Q: What chemical problem does this site on the DinB-like domain-containing protein, from the Bacteroidota/Chlorobiota group, pose for a binder?

A: Its largely helical surface mixes exposed aromatic and aliphatic side chains with charged ones. A binder must cover the oily parts while accommodating charges that are costly to take out of water. All structures and binding outcomes here are computed, not measured.

Q: The target sequence is MKLAEACKDVLEQLAVVVREIDQEDFVKPVDLLNNSTIGQHVRHTLEFFICLKENFSTGVVNYDGRNHDQIIESDKFAALGVIYDINTFLDTHQQDTPLHLVVNYDLSHDGIENISTNYFRELSYNIEHAIHHMAIIKIGLKIAAPYVSIPSHFGVAVSTIKFQRAQIQSPDNT

The starting 65-residue minibinder is MLSIDELKELMWREFYELADEYKKEGLSREEIEEKIFEYFKEKFPDVPDDKIYEVIEFFMEIQFR

The two are predicted to dock like this:
Amino acid sequence: MKLAEACKDVLEQLAVVVREIDQEDFVKPVDLLNNSTIGQHVRHTLEFFICLKENFSTGVVNYDGRNHDQIIESDKFAALGVIYDINTFLDTHQQDTPLHLVVNYDLSHDGIENISTNYFRELSYNIEHAIHHMAIIKIGLKIAAPYVSIPSHFGVAVSTIKFQRAQIQSPDNT
Amino acid sequence: MLSIDELKELMWREFYELADEYKKEGLSREEIEEKIFEYFKEKFPDVPDDKIYEVIEFFMEIQFR
Repeated sequence: MKLAEACKDVLEQLAVVVREIDQEDFVKPVDLLNNSTIGQHVRHTLEFFICLKENFSTGVVNYDGRNHDQIIESDKFAALGVIYDINTFLDTHQQDTPLHLVVNYDLSHDGIENISTNYFRELSYNIEHAIHHMAIIKIGLKIAAPYVSIPSHFGVAVSTIKFQRAQIQSPDNT
Repeated sequence: MLSIDELKELMWREFYELADEYKKEGLSREEIEEKIFEYFKEKFPDVPDDKIYEVIEFFMEIQFR
């Protein structure tokens, strides 16, 4: 399935930088990121995938109700282990499945809605969410961990990459 | 002497690979922990057993949560 491959490619880009960053720099506050850490953005990225994985069998996904596991942001090896576990889930769950998404549109508890969705739609959302945070992580890496080698398409949407490739190899207009 | 973080650096990839393989084979949590401990004890004979167990327990709690 190409969508699972796209998820795994994004997660591998993240894993490359997490493997290379020193543990001290993983948890270091970065002024330009409002004193957030690279670990915190890695945790937030992974938590959406974890929430989807953990709620898959119930058929109901609620990202607002996701667990916040502090060990993921505080230990780079915990983050790497979570990436490995998400990849295992993606390998074993390659068929689309109906789901329900729980959302809250206001600050009151009465603003809760239940929306029909599906597994592939939520995977696509998780990719876009991850790319957004990876753009922030890239900024943090250049400031706090410049020794880390950042993949050339890190935090770049697949649609942007395909557009750039089509510009170079455009077929004749016929 | 290896620190806990240095030992985690050396062990994390093989731990998760082995744990995934043993889960697919249907081994219990306890069986997986024992097999992975024996593997790393052989690989790091000069590392105290309690340090190897500490790192394995850390990864086991993540994998089997």

How do they meet?

A: Binder helix 1 lies along target F77, L80, G81 and Y84, with binder K8 forming a salt bridge to target D75. Helix 3 rests against target I71, D75, F77 and A78. Every edit is to the binder, and each trial is compared with the parent, the best design so far.

Q: What comes of W12L and Y16M, in helix 1?

A: The pair is expected to help and is carried forward. L12 keeps tryptophan's contacts with target F77 and L80 but gives up R19, while M16 covers target G81 and Y84 as tyrosine did. Binder D5 and F58 also reach target F77, so the slimmer side chains may let the helices settle differently.

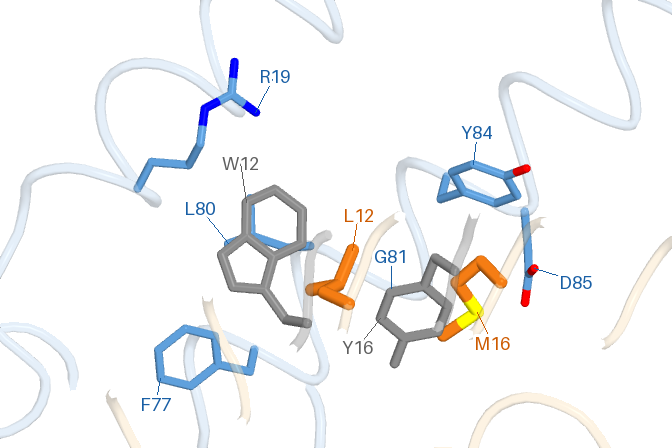
W12L and Y16M near target F77, L80, G81 and Y84, with old side chains gray, new ones orange and target residues blue. Dashes in these pictures mark polar contacts in a single prediction; the description keeps to bonds found in a majority of the models.

Q: And L12W by itself?

A: It underperforms in silico, so leucine stays. Tryptophan regains target R19, but binder D5 and F58 lose target F77. In this setting, the large ring may crowd out other packing.

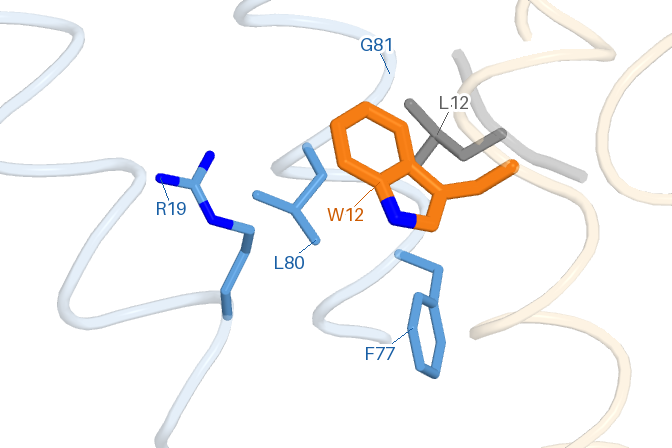
L12W beside target R19, F77 and L80.

Q: How about D20T in helix 1 with Q63K in helix 3?

A: Together they are expected to enhance affinity greatly, and both are kept. T20 gives up a hydrogen bond to target T88 but removes a negative charge near target D85. Where glutamine only grazed D85, K63 packs against it and forms a salt bridge. Both edits suit an acidic neighbor, though their shares cannot be separated.

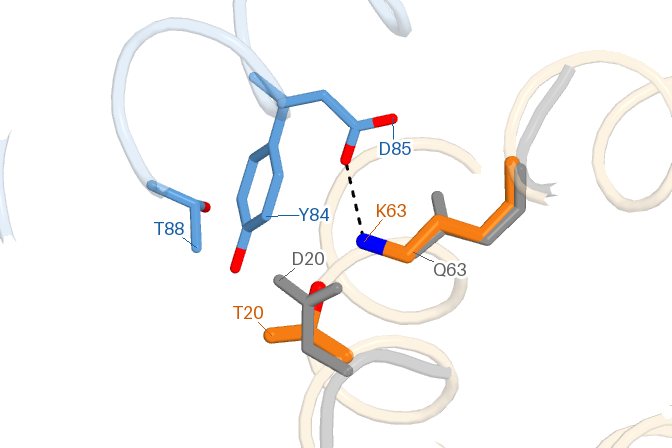
D20T and Q63K around target Y84, D85 and T88.

Q: What does E9F do in helix 1?

A: It is inferior by the score and is dropped. Glutamate and phenylalanine both lie against target F77, so the ring finds no new partner. The contacts do not explain the loss.

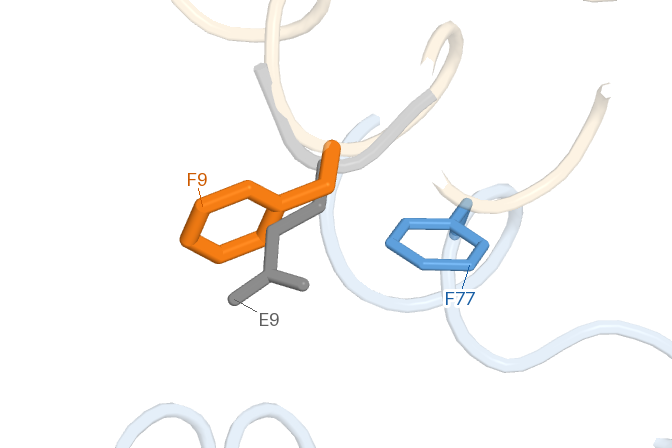
E9F next to target F77.

Q: And L12H with E17V, both in helix 1?

A: These are expected to hurt badly, so the parent stands. H12 keeps target F77 and L80 and adds a hydrogen bond to the F77 backbone, while V17 still touches target Y84. However, binder F58 loses target I71 and A78. A polar ring on this oily patch may shift the fit, and valine is also a poor helix former.

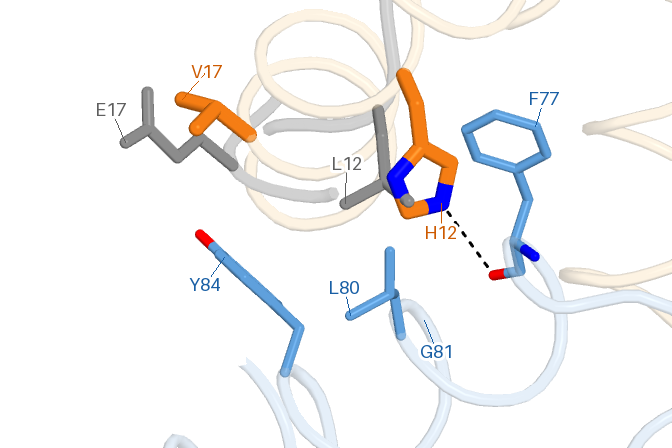
L12H and E17V near target F77, L80 and Y84.

Q: What about E9W and K63Y?

A: The design underperforms heavily in silico and is discarded. W9 adds target R19 to its F77 contact, but binder L12 loses F77. Y63 hardly reaches target D85, and lysine's salt bridge is gone. Crowding and the lost charge pair could both contribute.

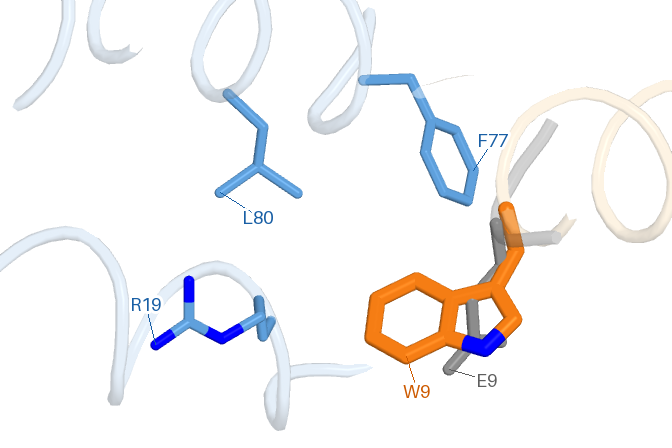
E9W beside target R19, F77 and L80.

Q: How do E17R and K63R fare?

A: They are expected to reduce affinity, and neither is kept. R17 largely lets go of target Y84. R63 preserves the salt bridge to target D85 but loses lysine's packing there, suggesting that charge pairing alone is not enough.

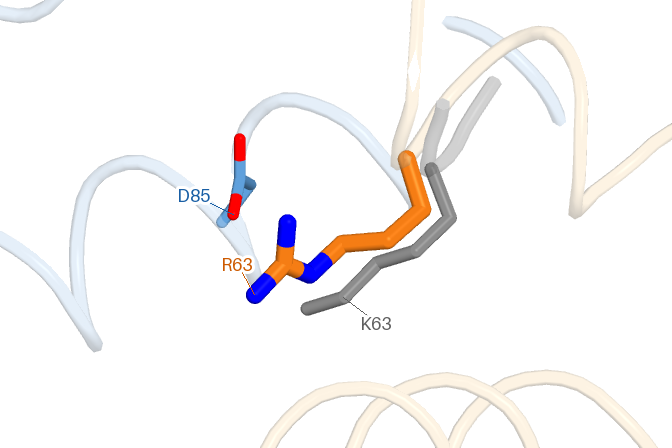
K63R facing target D85.

Q: What of L12W, R13L, Y39H and E61Y together?

A: This set is superior by the score and becomes the parent. W12 again adds target R19. Its helix neighbor L13 packs on target Y84, which arginine only brushed. In helix 3, Y61 hydrogen-bonds to target D69 and lies against D69 and I71, where glutamate had no steady partner. Position 39, in helix 2, makes no lasting contact either way. Since L12W alone was unfavorable earlier, the new contacts at 13 and 61 plausibly supply the gain.

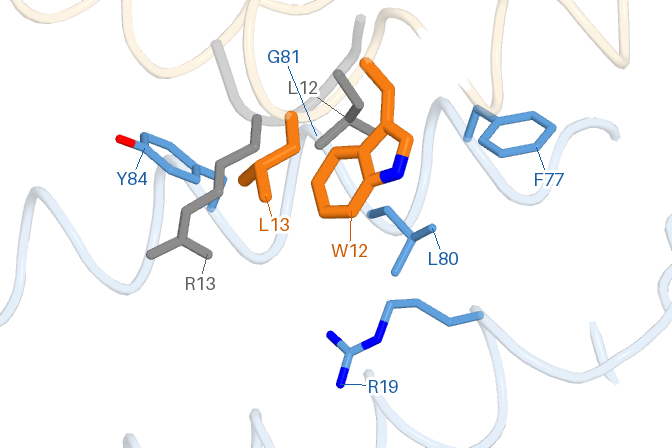
L12W and R13L near target R19, F77, L80 and Y84.

Q: And K8L, W12Y, L13Q and E17V, all in helix 1?

A: By the score they are far inferior, and they are dropped. No reliable bound arrangement emerges. Leucine cannot make K8's salt bridge to target D75, and the other edits alter residues that covered target F77, L80 and Y84. No single cause stands out.

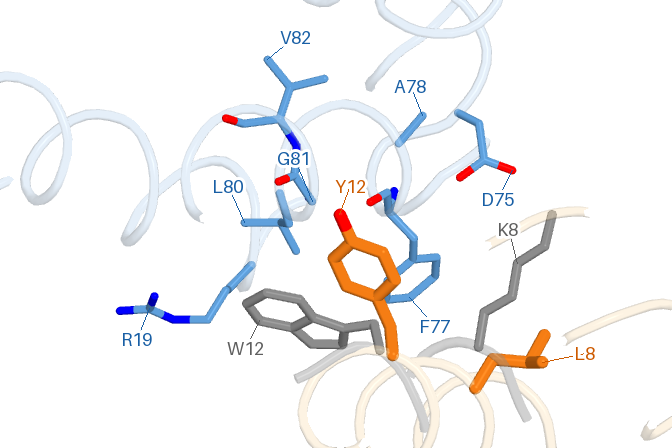
W12Y and K8L laid onto the parent's pose, near target D75, F77 and L80.

Q: What happens with D5L, early in helix 1?

A: Predicted affinity is enhanced, and the edit is carried forward. Aspartate sat near the like charge of target D75, whereas leucine packs on target Q23 and F77. Replacing repulsion with nonpolar contact probably explains the gain, even though binder F58 loses target F77.

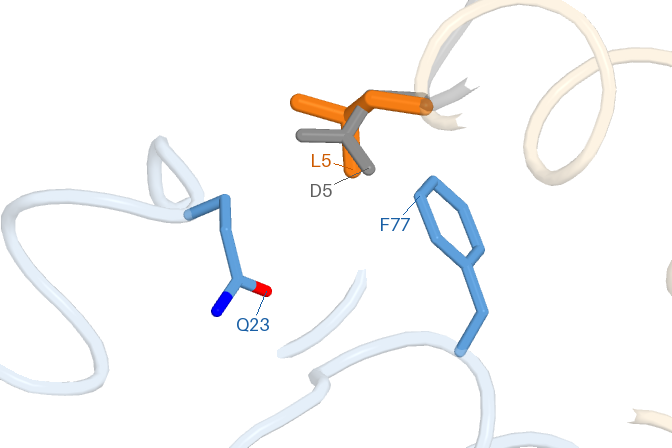
D5L beside target Q23 and F77.

Q: What about L13S with R65N, in the binder's terminal loop?

A: A large drop in affinity is expected, so the parent stays. The complex is too uncertain to read new contacts. Serine offers little to target Y84, and asparagine cannot replace R65's salt bridges to target E54 and D69. Either loss could matter.

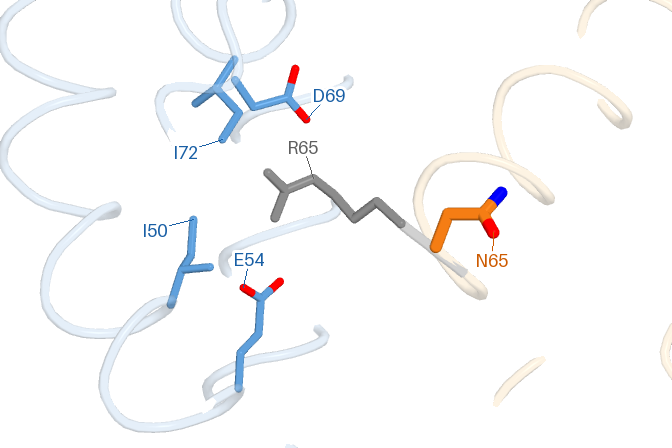
R65N near target E54 and D69.

Q: And F58Y with F59V, in helix 3?

A: The pair underperforms by a wide margin in silico and is set aside. F58 lay against target I71, D75 and A78, but Y58 meets target F77 instead. V59 loses its hold on F77, and binder I62 leaves target I71. The added hydroxyl and shortened side chain may together unseat this helix.

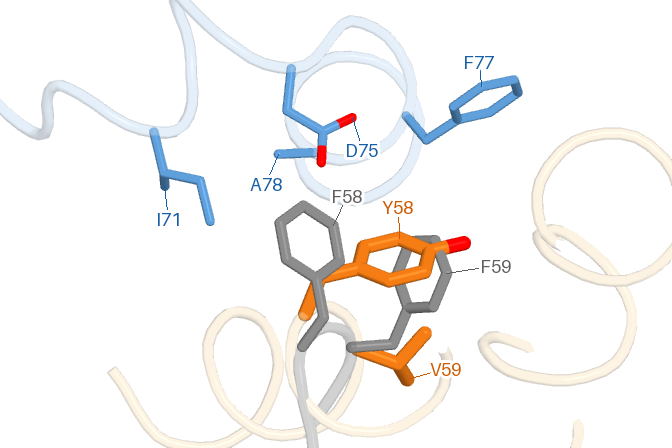
F58Y and F59V near target I71, D75, F77 and A78.

Q: How do L5T, M16L, E17L and R65W turn out?

A: They are expected to hurt severely, and none is kept. The prediction finds no dependable placement for the binder. The edits alter packing on target Q23, F77, G81 and Y84 and remove the positive charge facing target E54 and D69, so the cause is unresolved.

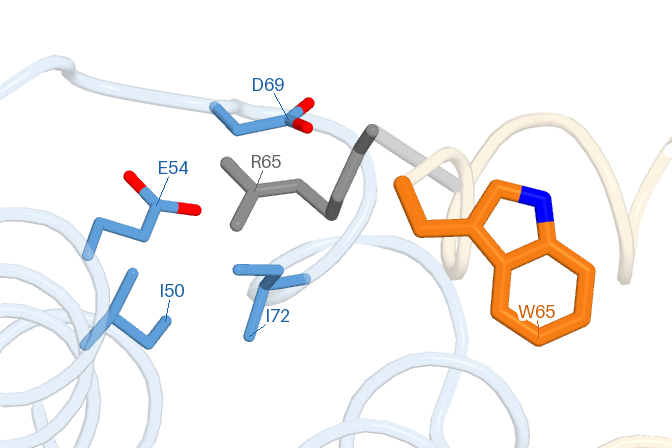
R65W laid onto the parent's pose, near target E54 and D69.

Q: What about E9K and W12F?

A: The result is inferior by the score, leaving the parent in place. K9 still touches target F77, and F12 adds target G81 to F77 and L80. Binder F58 regains target F77, while binder E17 loses target Y84. These exchanges give no clear explanation.

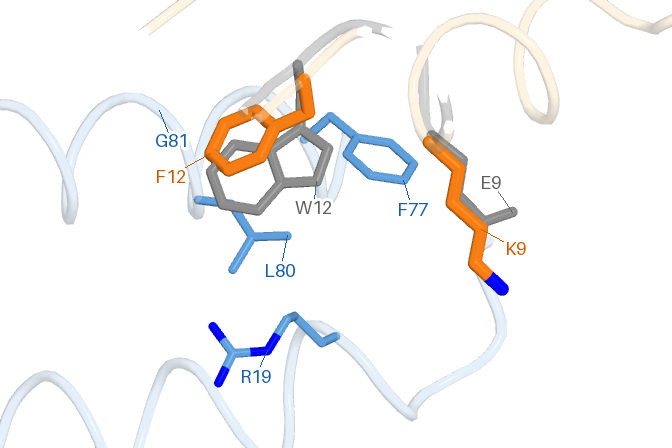
W12F and E9K near target F77, L80 and G81.

Q: And F59Y alone?

A: It is expected to hurt, so phenylalanine stays. Both rings pack on target F77. The hydroxyl may be shielded from water without gaining a partner, though the contacts do not establish that.

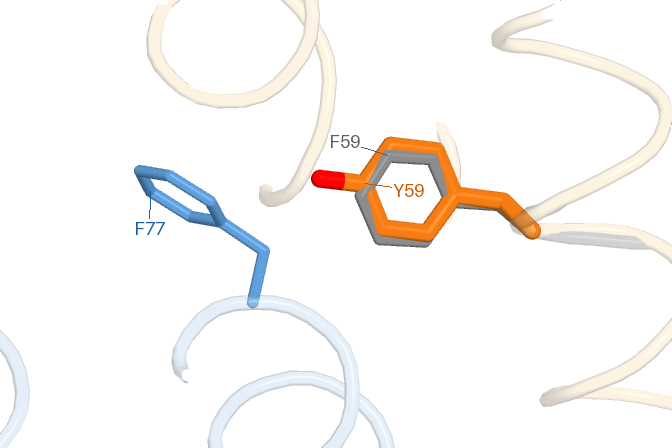
F59Y against target F77.

Q: What do L2Y, E30D, E57K and Y61K do?

A: They leave the design about level in silico, and the parent is retained. Positions 2, 30 and 57, in the opening loop, helix 2 and helix 3, have no steady target contact before or after. K61 loses tyrosine's hold on target D69 and I71. Those contacts may be dispensable, or the other edits may compensate.

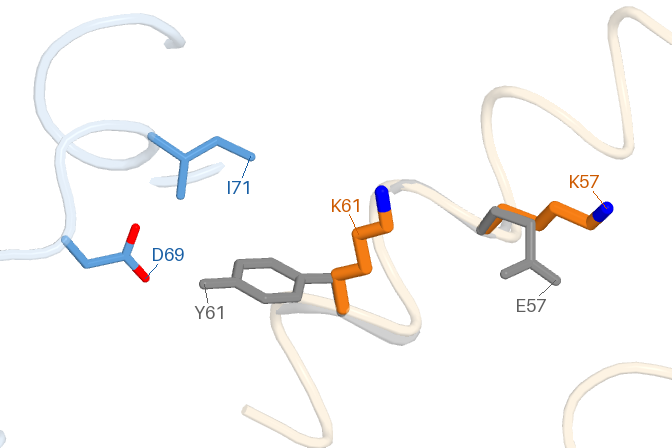
Y61K and E57K with target D69 and I71.

Q: How about F59Q and R65L?

A: Affinity is expected to fall, and both are dropped. Q59 only skims target F77, although binder F58 now reaches it. L65 still touches target D69 but cannot form arginine's salt bridges to D69 and E54. Each new side chain seems a poorer chemical match.

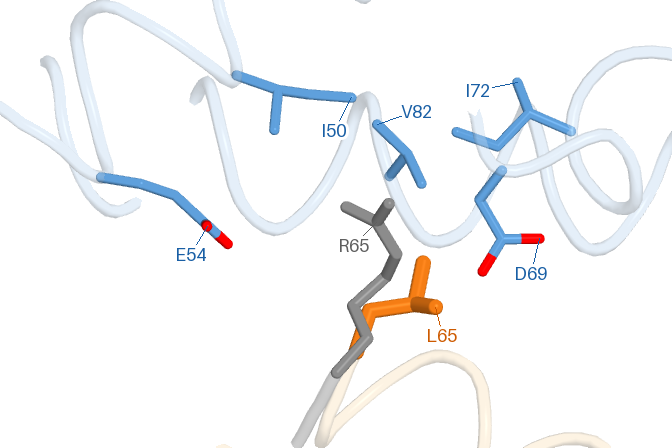
R65L near target E54 and D69.

Q: And E9D, M16S, F59H and K63R?

A: This combination is much inferior by the score and is discarded. D9 keeps target F77, and R63 keeps both packing and salt bridge at target D85. However, S16 and binder I62 lose target G81, and H59 scarcely meets target F77. Thinner nonpolar coverage is a likely cause.

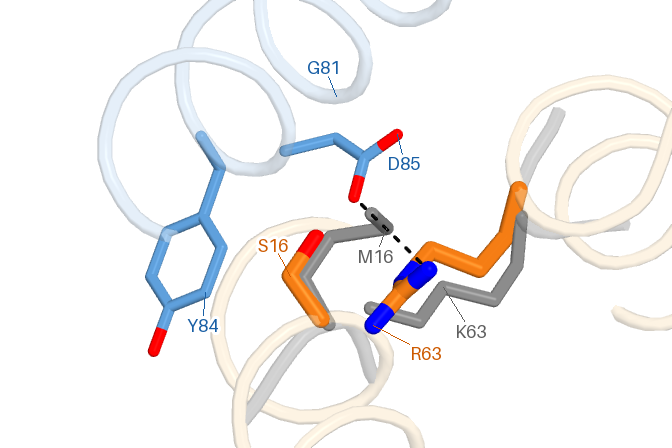
M16S and K63R near target G81, Y84 and D85.

Q: What of L13P with Y61F?

A: They underperform sharply in silico, with no trustworthy bound structure, and are not kept. Proline probably disrupts helix 1 where leucine met target Y84. Phenylalanine cannot make Y61's hydrogen bond to target D69, but losing that bond was tolerated in the design containing Y61K, making proline the stronger suspect.

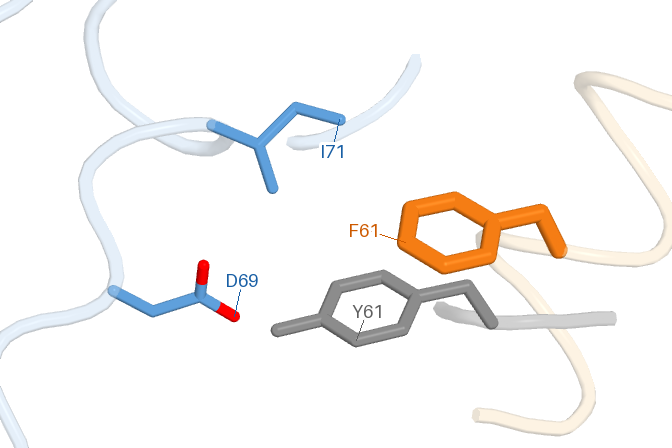
Y61F beside target D69 and I71.

Q: Which design is best overall?

A: It is the parent formed in trial 10, far superior to the start by the score and with a confidently predicted interface. It carries D5L, R13L, Y16M, D20T, Y39H, E61Y and Q63K, with tryptophan restored at 12.

Its sequence is MLSILELKELMWLEFMELATEYKKEGLSREEIEEKIFEHFKEKFPDVPDDKIYEVIEFFMYIKFR

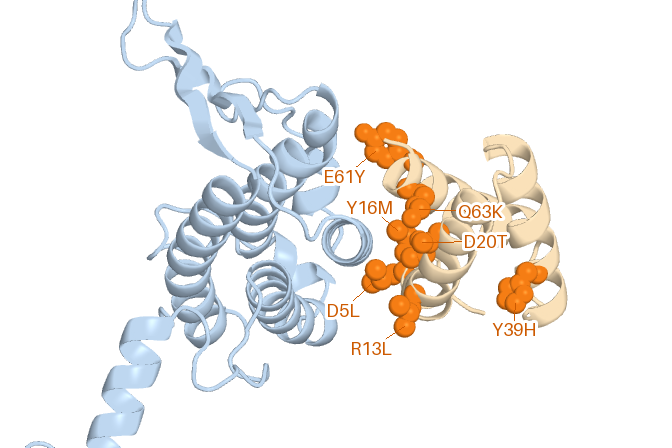
The final complex, with the target pale blue, the binder pale orange and side chains differing from the start as orange spheres.

Q: What does this target want from a binder?

A: The predictions favor continuous nonpolar cover over target I71, F77, A78, L80, G81 and Y84. Binder L5, L13 and M16 supply aliphatic packing from helix 1, along with tryptophan or leucine at 12, depending on context. F58, F59 and I62 supply the cover from helix 3, with Y61 a useful but perhaps optional extension.

Around that patch, they favor positive partners for the target's acids: binder K8 for D75, K63 for D85, and R65 for E54 and D69. They disfavor acids at binder 5 and probably 20, phenylalanine in place of E9, and tyrosine at 59. On evidence from combined edits, they also argue against small or polar replacements at 13, 16, 58 and 59, proline within helix 1, and removing the positive charges at 8, 63 and 65.